# Side-chain swaps in a nanobody against an oxidoreductase-like domain

The target was an oxidoreductase-like domain-containing protein from Gammaproteobacteria.

Target sequence: MKPDTVTAMRGLITEVRNTMPFNLPAAALCAGPCRGCPKKLLEYLDQELEDWEQRLDNGEKPSLGDVSKFAKTCRRIHQALAANQLVEPL

Starting nanobody, numbered sequentially along the chain: DVQLVESGGGLVQPGGSLRLSCAASGFISSIGAMGWFRQAPGKEREFIGAIIWSSGITWYAYSEKGRFTISRDNSKNTLYLQMNSLRPEDTAVYYCAASSVRALGEYNAGYWGQGTLVTVSS

Modelled complex:
Amino acid sequence: MKPDTVTAMRGLITEVRNTMPFNLPAAALCAGPCRGCPKKLLEYLDQELEDWEQRLDNGEKPSLGDVSKFAKTCRRIHQALAANQLVEPL
Amino acid sequence: DVQLVESGGGLVQPGGSLRLSCAASGFISSIGAMGWFRQAPGKEREFIGAIIWSSGITWYAYSEKGRFTISRDNSKNTLYLQMNSLRPEDTAVYYCAASSVRALGEYNAGYWGQGTLVTVSS
Repeated sequence: MKPDTVTAMRGLITEVRNTMPFNLPAAALCAGPCRGCPKKLLEYLDQELEDWEQRLDNGEKPSLGDVSKFAKTCRRIHQALAANQLVEPL
Repeated sequence: DVQLVESGGGLVQPGGSLRLSCAASGFISSIGAMGWFRQAPGKEREFIGAIIWSSGITWYAYSEKGRFTISRDNSKNTLYLQMNSLRPEDTAVYYCAASSVRALGEYNAGYWGQGTLVTVSS
């Protein structure tokens, strides 16, 4: 039996907050390889995490498609950060 | 393989200062970032701050109030934590940690020291 979509989305939010370098200052994000815009990607991701968390707290139930799309977005951002040596490759 | 060994912990009075050291040895070329965590009794381990080893750029937990300073000595492969204006709530086991990338957090730290106890007691 699969977990419900609320549980799945909260789990994803928790995993992303625990594995992405949101606390890294801009100077550290820009020191070294700079491919794409890690600062902008992390700002975008942080906004999306907050948005989903508030929607879940307000009782919204995401669709399976919502969870799947957000997971894919998180993976793409992870890959971009890995190209900048900010996270381990998947 | 990387080994991390903390030292410098002990008993200190409130308002006092203490400097912790973390000596790195082994395959140290794999280190991207090093930093400090602590775990107070009954609490989850929390990030204090870190340094990108190649550049020397430091950053600290949002909750850090500027009493702690991270530095390094490249020639000795040693990380330091200078702690000032110590309070009883700073009592914890302090851990040195390292990652292979330019960021450090609980979930990406691949190497940990054994910890050094700091007790701040009136």

All structures and binding outcomes described here were computed, and none was measured.

## Trial 1: I57S

In the binder's CDR2, I57 rested against the target's helical residues A27 and A28. Swapping it for serine was predicted to be deleterious, so the starting design remained the parent sequence.

The variant could not be placed on the target with confidence, leaving its contacts unknown. Alanines offer small nonpolar surfaces, which isoleucine probably covered better than a short, polar serine could.

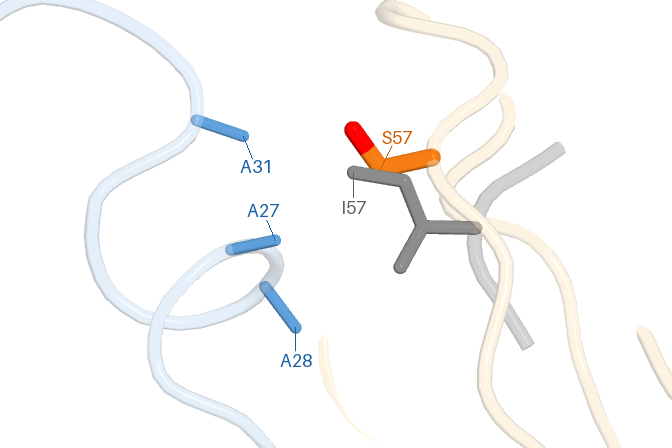
The I57S swap near target A27, A28 and A31, with the old side chain in gray, the new one in orange and target residues in blue. These views use one predicted model apiece and draw its polar contacts as dashes; the description keeps to bonds found in a majority of the models.

## Trial 2: G105N

G105 in the binder's CDR3 had no consistent contact with the target and was changed to asparagine. The variant came out ahead in the prediction and became the parent sequence.

N105 formed a hydrogen bond to the backbone of target N18, and binder Y107 gained a hydrogen bond to the same residue. An amide can both donate and accept hydrogen bonds, so asparagine probably made use of a polar site that glycine had left unengaged.

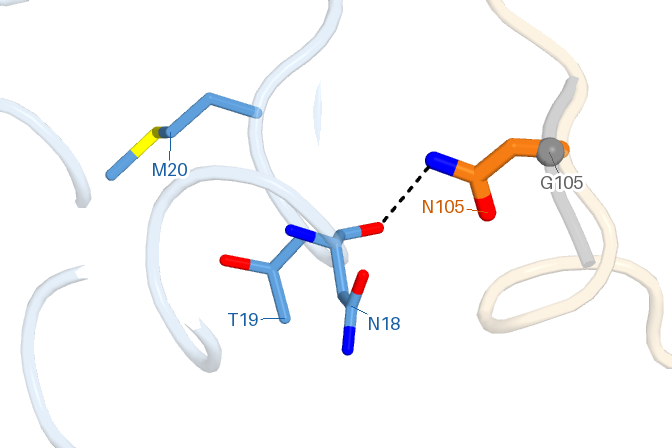
G105N beside target N18, T19 and M20.

## Trial 3: R102I

Isoleucine replaced R102 in CDR3. The arginine had hydrogen-bonded to the target backbone at A28, L29, P33 and N84, touched G32 and L86, and shared a backbone-to-backbone hydrogen bond with Q85. The calculation disfavored the swap, and R102 stayed.

I102 kept only the Q85 bond and the L86 contact, while binder A103 gained contact with target P21 and a main-chain bond to L86. The lost hydrogen bonds could have mattered, but a branched, nonpolar side chain may simply have been ill suited to a site lined with polar backbone groups.

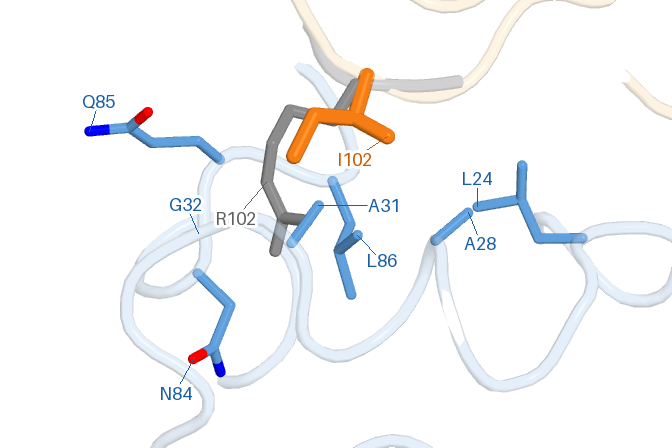
R102I among target residues including A28, G32, N84, Q85 and L86.

## Trial 4: S100R

S100 in CDR3, which hydrogen-bonded to target E88, was swapped for arginine. This was predicted to be beneficial, and S100R joined G105N in the parent sequence.

R100 lay against E88 and formed a salt bridge with it. Pairing a positive side chain with this acidic loop residue probably outweighed the accompanying loss of the hydrogen bond between binder Y107 and target N18.

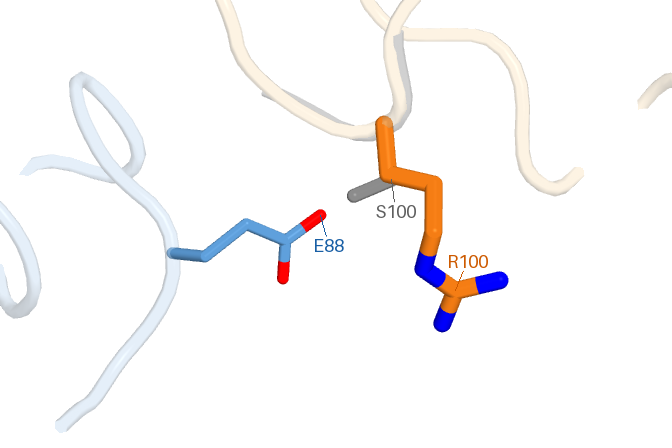
S100R next to target E88.

## Trial 5: N105L

Leucine took the place of binder N105, the hydrogen-bond partner of the target's N18 backbone. The variant came out behind in the prediction and was set aside.

L105 touched target T19 instead. Elsewhere, binder R100 lost its salt bridge, and binder Y107 traded its contact with target N18 for a bond to the T19 backbone. Binder A103 picked up target P21 and L86. Leucine's side chain cannot hydrogen-bond, and the new contacts apparently did not repay the lost ones.

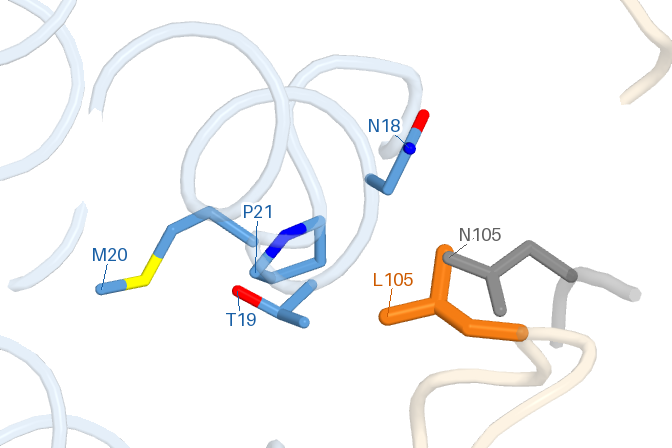
N105L with target N18, T19, M20 and P21.

## Trial 6: N105F

Binder N105, with its bond to the target's N18 backbone, was next exchanged for phenylalanine. The calculation strongly disfavored this swap, and the parent sequence kept asparagine.

The ring lay against target T19, M20 and P21, but the binder shifted on the target, losing the R100 salt bridge and the contact of its Y107 with target N18. Together with the leucine result, this suggested that nonpolar bulk here disturbed neighboring interactions.

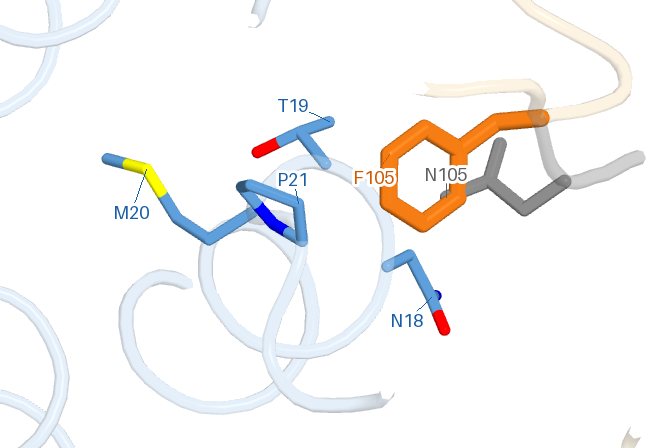
N105F alongside the target stretch from N18 to P21.

## Trial 7: Y107N

Y107 in CDR3 leaned on target N18. Replacing it with asparagine was predicted to be deleterious, so tyrosine was retained.

N107 made a hydrogen bond to the backbone of N18 in place of the earlier packing. A new hydrogen bond must compete with water, and this one was probably worth less than the broad surface of an aromatic ring.

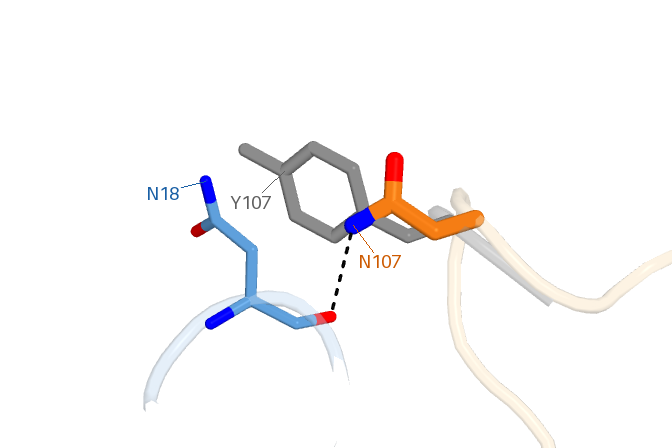
Y107N next to target N18.

## Trial 8: R102N

Binder R102 was changed to asparagine. In the parent sequence it bonded to the target backbone at A28 and N84, touched L86, and paired its own backbone with that of Q85. The swap was predicted to be roughly neutral and was not carried forward.

N102 retained only the backbone bond to Q85, so arginine's side-chain contacts seemed to contribute less than their appearance suggested. Isoleucine's earlier penalty therefore more likely reflected its shape or nonpolar character than the missing hydrogen bonds.

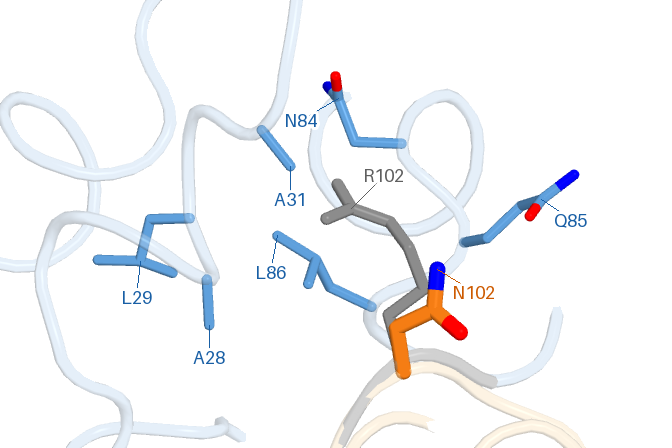
R102N among target A28, L29, A31, N84, Q85 and L86.

## Trial 9: V101L

V101 in CDR3 nestled against the target loop formed by Q85, L86, V87 and E88. With leucine in its place, the design came out far behind in the prediction, and valine stayed.

L101 still reached Q85, V87 and E88 but no longer L86, and binder N105 lost its bond to target N18. Leucine is longer than valine and branches farther from the backbone, which may have altered how CDR3 sat on the target.

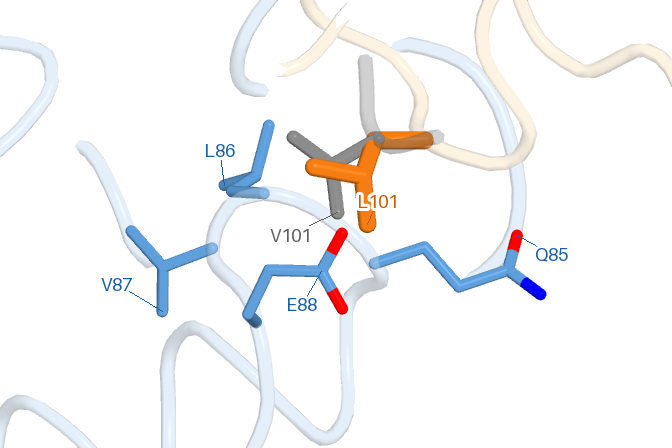
V101L against the target loop from Q85 to E88.

## Trial 10: V101N

Asparagine was then tried in place of binder V101, which contacted target Q85 through E88. The swap was predicted to be strongly deleterious and was dropped.

No reliable arrangement of the complex emerged, so new contacts could not be assigned. A plausible reading is that a polar amide was a poor substitute for compact hydrocarbon against this loop.

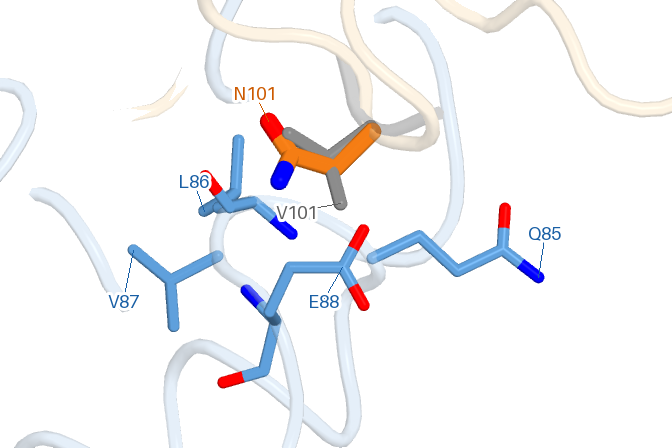
V101N with target Q85, L86, V87 and E88.

## Trial 11: A103Y

A103 in CDR3, whose small side chain touched target L24, was swapped for tyrosine. The calculation favored the change, and the parent sequence now carried S100R/A103Y/G105N.

Y103 kept the L24 contact and extended to target P21, while binder R102 gained contact with target A31. Aromatic rings often sit well against proline, and tyrosine probably covered this nonpolar loop surface more fully than a methyl group had.

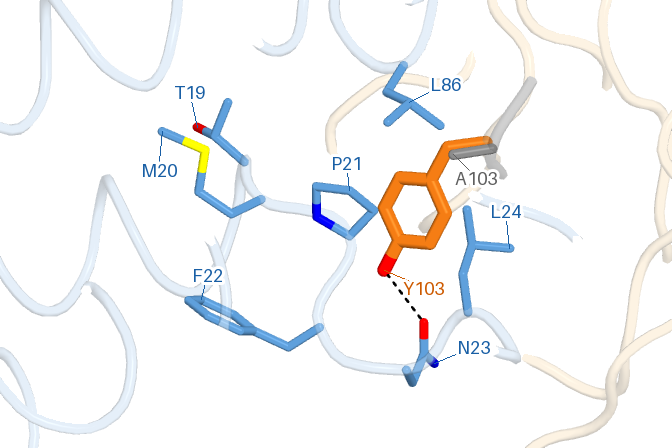
A103Y near target residues including P21, L24 and L86.

## Trial 12: Y107R

Arginine replaced binder Y107, which lay against target N18. In the prediction this variant came out behind, leaving the parent sequence unchanged.

R107 still touched N18 and added a salt bridge with target E15, so the contacts alone did not explain the result. The cost of ordering and partly dehydrating a flexible, charged side chain may have been too high. As with asparagine, a new polar interaction apparently could not replace the ring.

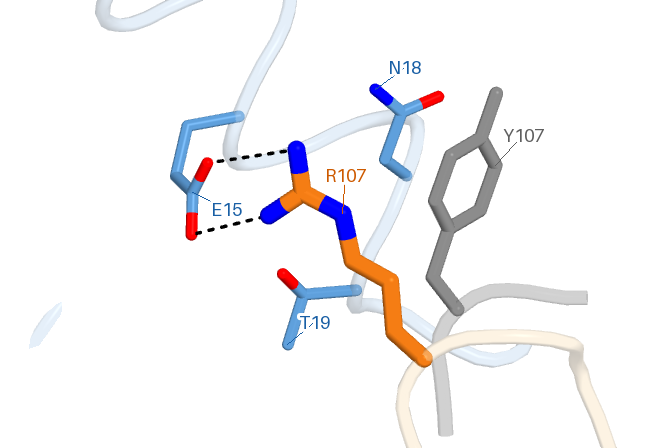
Y107R with target E15, N18 and T19.

## Trial 13: V101L

Leucine was again substituted for binder V101, which still contacted target Q85 through E88, this time with Y103 in the parent sequence. The swap was disfavored by the calculation, though by less than before, and was not kept.

L101 touched the same target residues as valine, so no lost partner accounted for the penalty. Seeing it in both backgrounds suggested a preference for valine's size and shape.

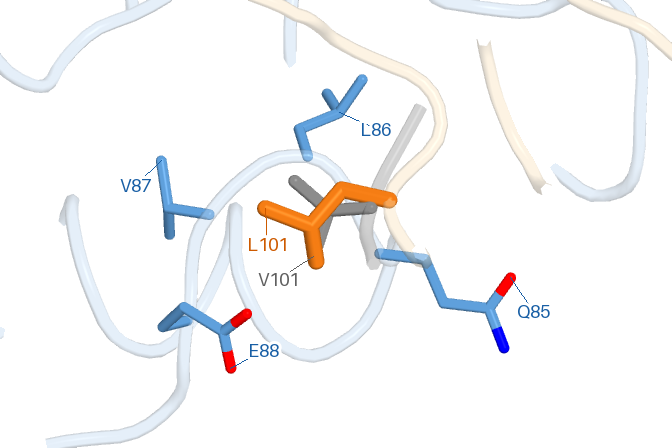
V101L beside target Q85, L86, V87 and E88.

## Trial 14: V101H

Binder V101, seated along target Q85 to E88, was exchanged for histidine. The variant came out well behind in the prediction, with a large penalty, and valine remained.

H101 touched V87 and E88 and hydrogen-bonded to E88, but gave up Q85 and L86. The larger, polar ring probably could not follow the loop as closely as valine did.

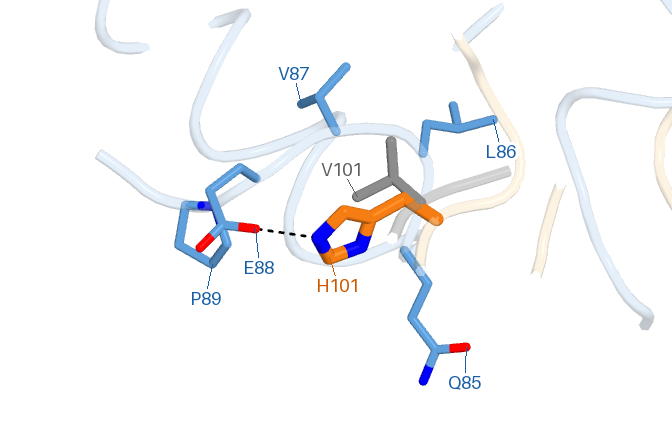
V101H along the target stretch from Q85 to P89.

## Trial 15: T58F

T58 in CDR2 only grazed target P25. Changing it to phenylalanine made little difference in the prediction, and the parent sequence kept threonine.

F58 also just brushed P25, although binder R102 gained some packing against target Q85. The position seemed too peripheral for a larger side chain to find useful surface.

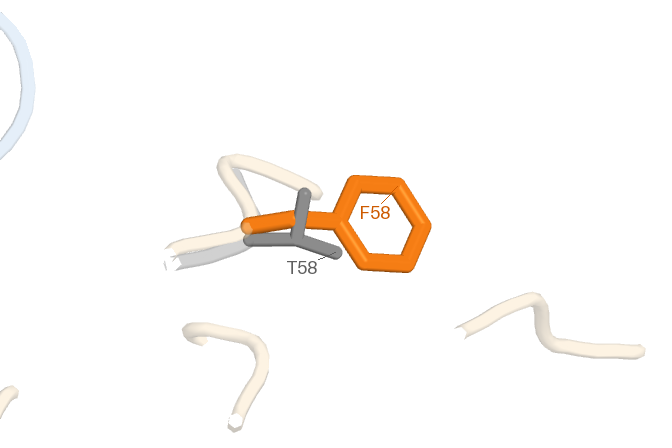
The T58F swap, with no target residue close enough to be drawn.

## Trial 16: Y103S

Serine replaced binder Y103, which spanned target P21 and L24. This was predicted to be deleterious, so tyrosine stayed.

S103 kept L24 and hydrogen-bonded to the backbone of target L86, and binder Y107 gained a bond to target N18. Contact with P21 was lost. The added polar interactions probably fell short of the coverage that the ring had provided.

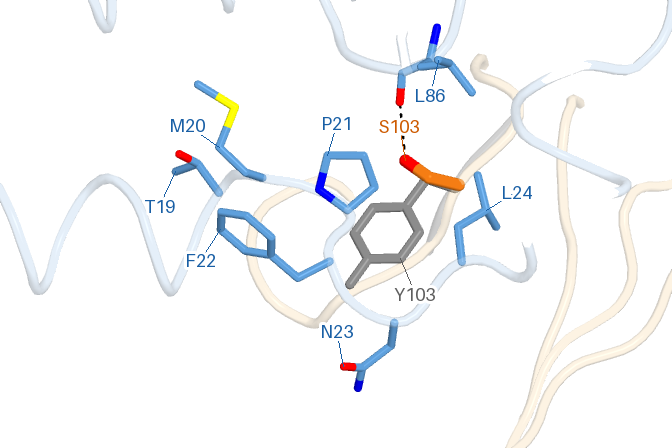
Y103S near target T19 through L24 and L86.

## Trial 17: Y103L

Binder Y103, in contact with target P21 and L24, was next swapped for leucine. The calculation disfavored it by a wide margin, and it was not adopted.

L103 touched P21, L24 and also target V87, and formed a main-chain bond with target L86, while binder R102 lost its contact with target A31. These contacts did not explain so large a penalty. Since leucine fared worse than serine, its branched shape may have fitted awkwardly where a flat ring was accommodated.

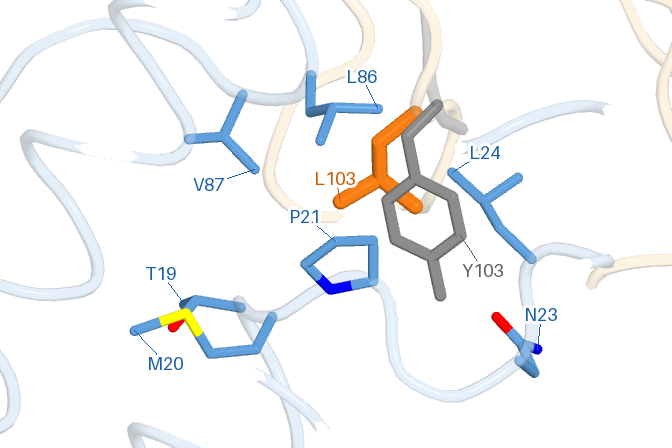
Y103L among target residues including P21, L24, L86 and V87.

## Trial 18: V101D

Aspartate was put in place of binder V101, against target Q85, L86, V87 and E88. The swap was predicted to be highly deleterious, and the parent sequence stood.

The modelled complex was too uncertain to show contacts. A negative charge near target E88 could have been repulsive, but uncharged asparagine had also fared very poorly, so losing valine's nonpolar fit may have been enough.

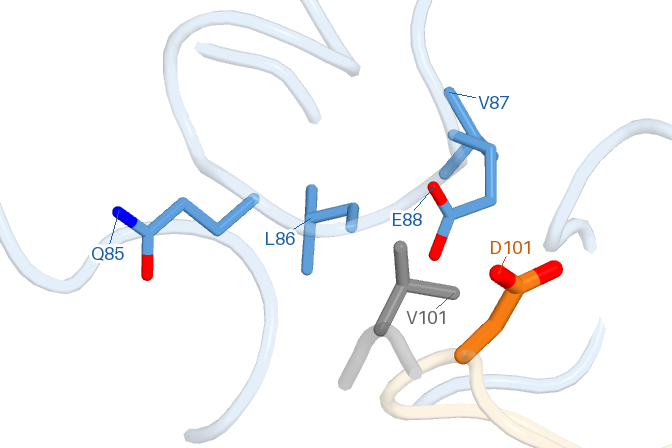
V101D beside the target loop from Q85 to E88.

## The design with S100R/A103Y/G105N

The best design overall carried S100R/A103Y/G105N, all in CDR3. It came out far ahead of the starting nanobody in the prediction, and its interface was modelled with confidence.

Final sequence: DVQLVESGGGLVQPGGSLRLSCAASGFISSIGAMGWFRQAPGKEREFIGAIIWSSGITWYAYSEKGRFTISRDNSKNTLYLQMNSLRPEDTAVYYCAASRVRYLNEYNAGYWGQGTLVTVSS

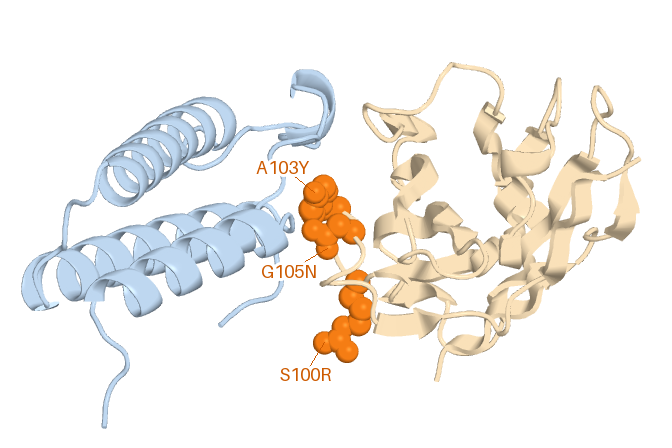
The whole final complex, with the target in pale blue, the binder in pale orange and the side chains that differ from the start as orange spheres.

## What this target wants from a binder

The predictions favored a CDR3 that engaged both the target's Q85 to E88 loop and its N18 to L24 stretch. Against the first, they preferred arginine at binder position 100, paired with target E88, and compact, nonpolar valine at 101. Every larger, polar or charged replacement tried for that valine was disfavored. Binder position 102 accepted arginine or asparagine about equally, suggesting a preference for a polar side chain.

Against the second, the predictions favored tyrosine at binder position 103 over target P21 and L24, asparagine at 105 bonded to the target's N18 backbone, and tyrosine at 107 against N18. In CDR2, nonpolar I57 was preferred to serine beside target A27 and A28. Binder I52 and W59 also contacted the target but were never varied, and added bulk at 58 changed little.

The calculations argued against isoleucine at binder position 102, bulky nonpolar residues at 105, and giving up the rings at 103 and 107, even when a replacement offered a new hydrogen bond or salt bridge.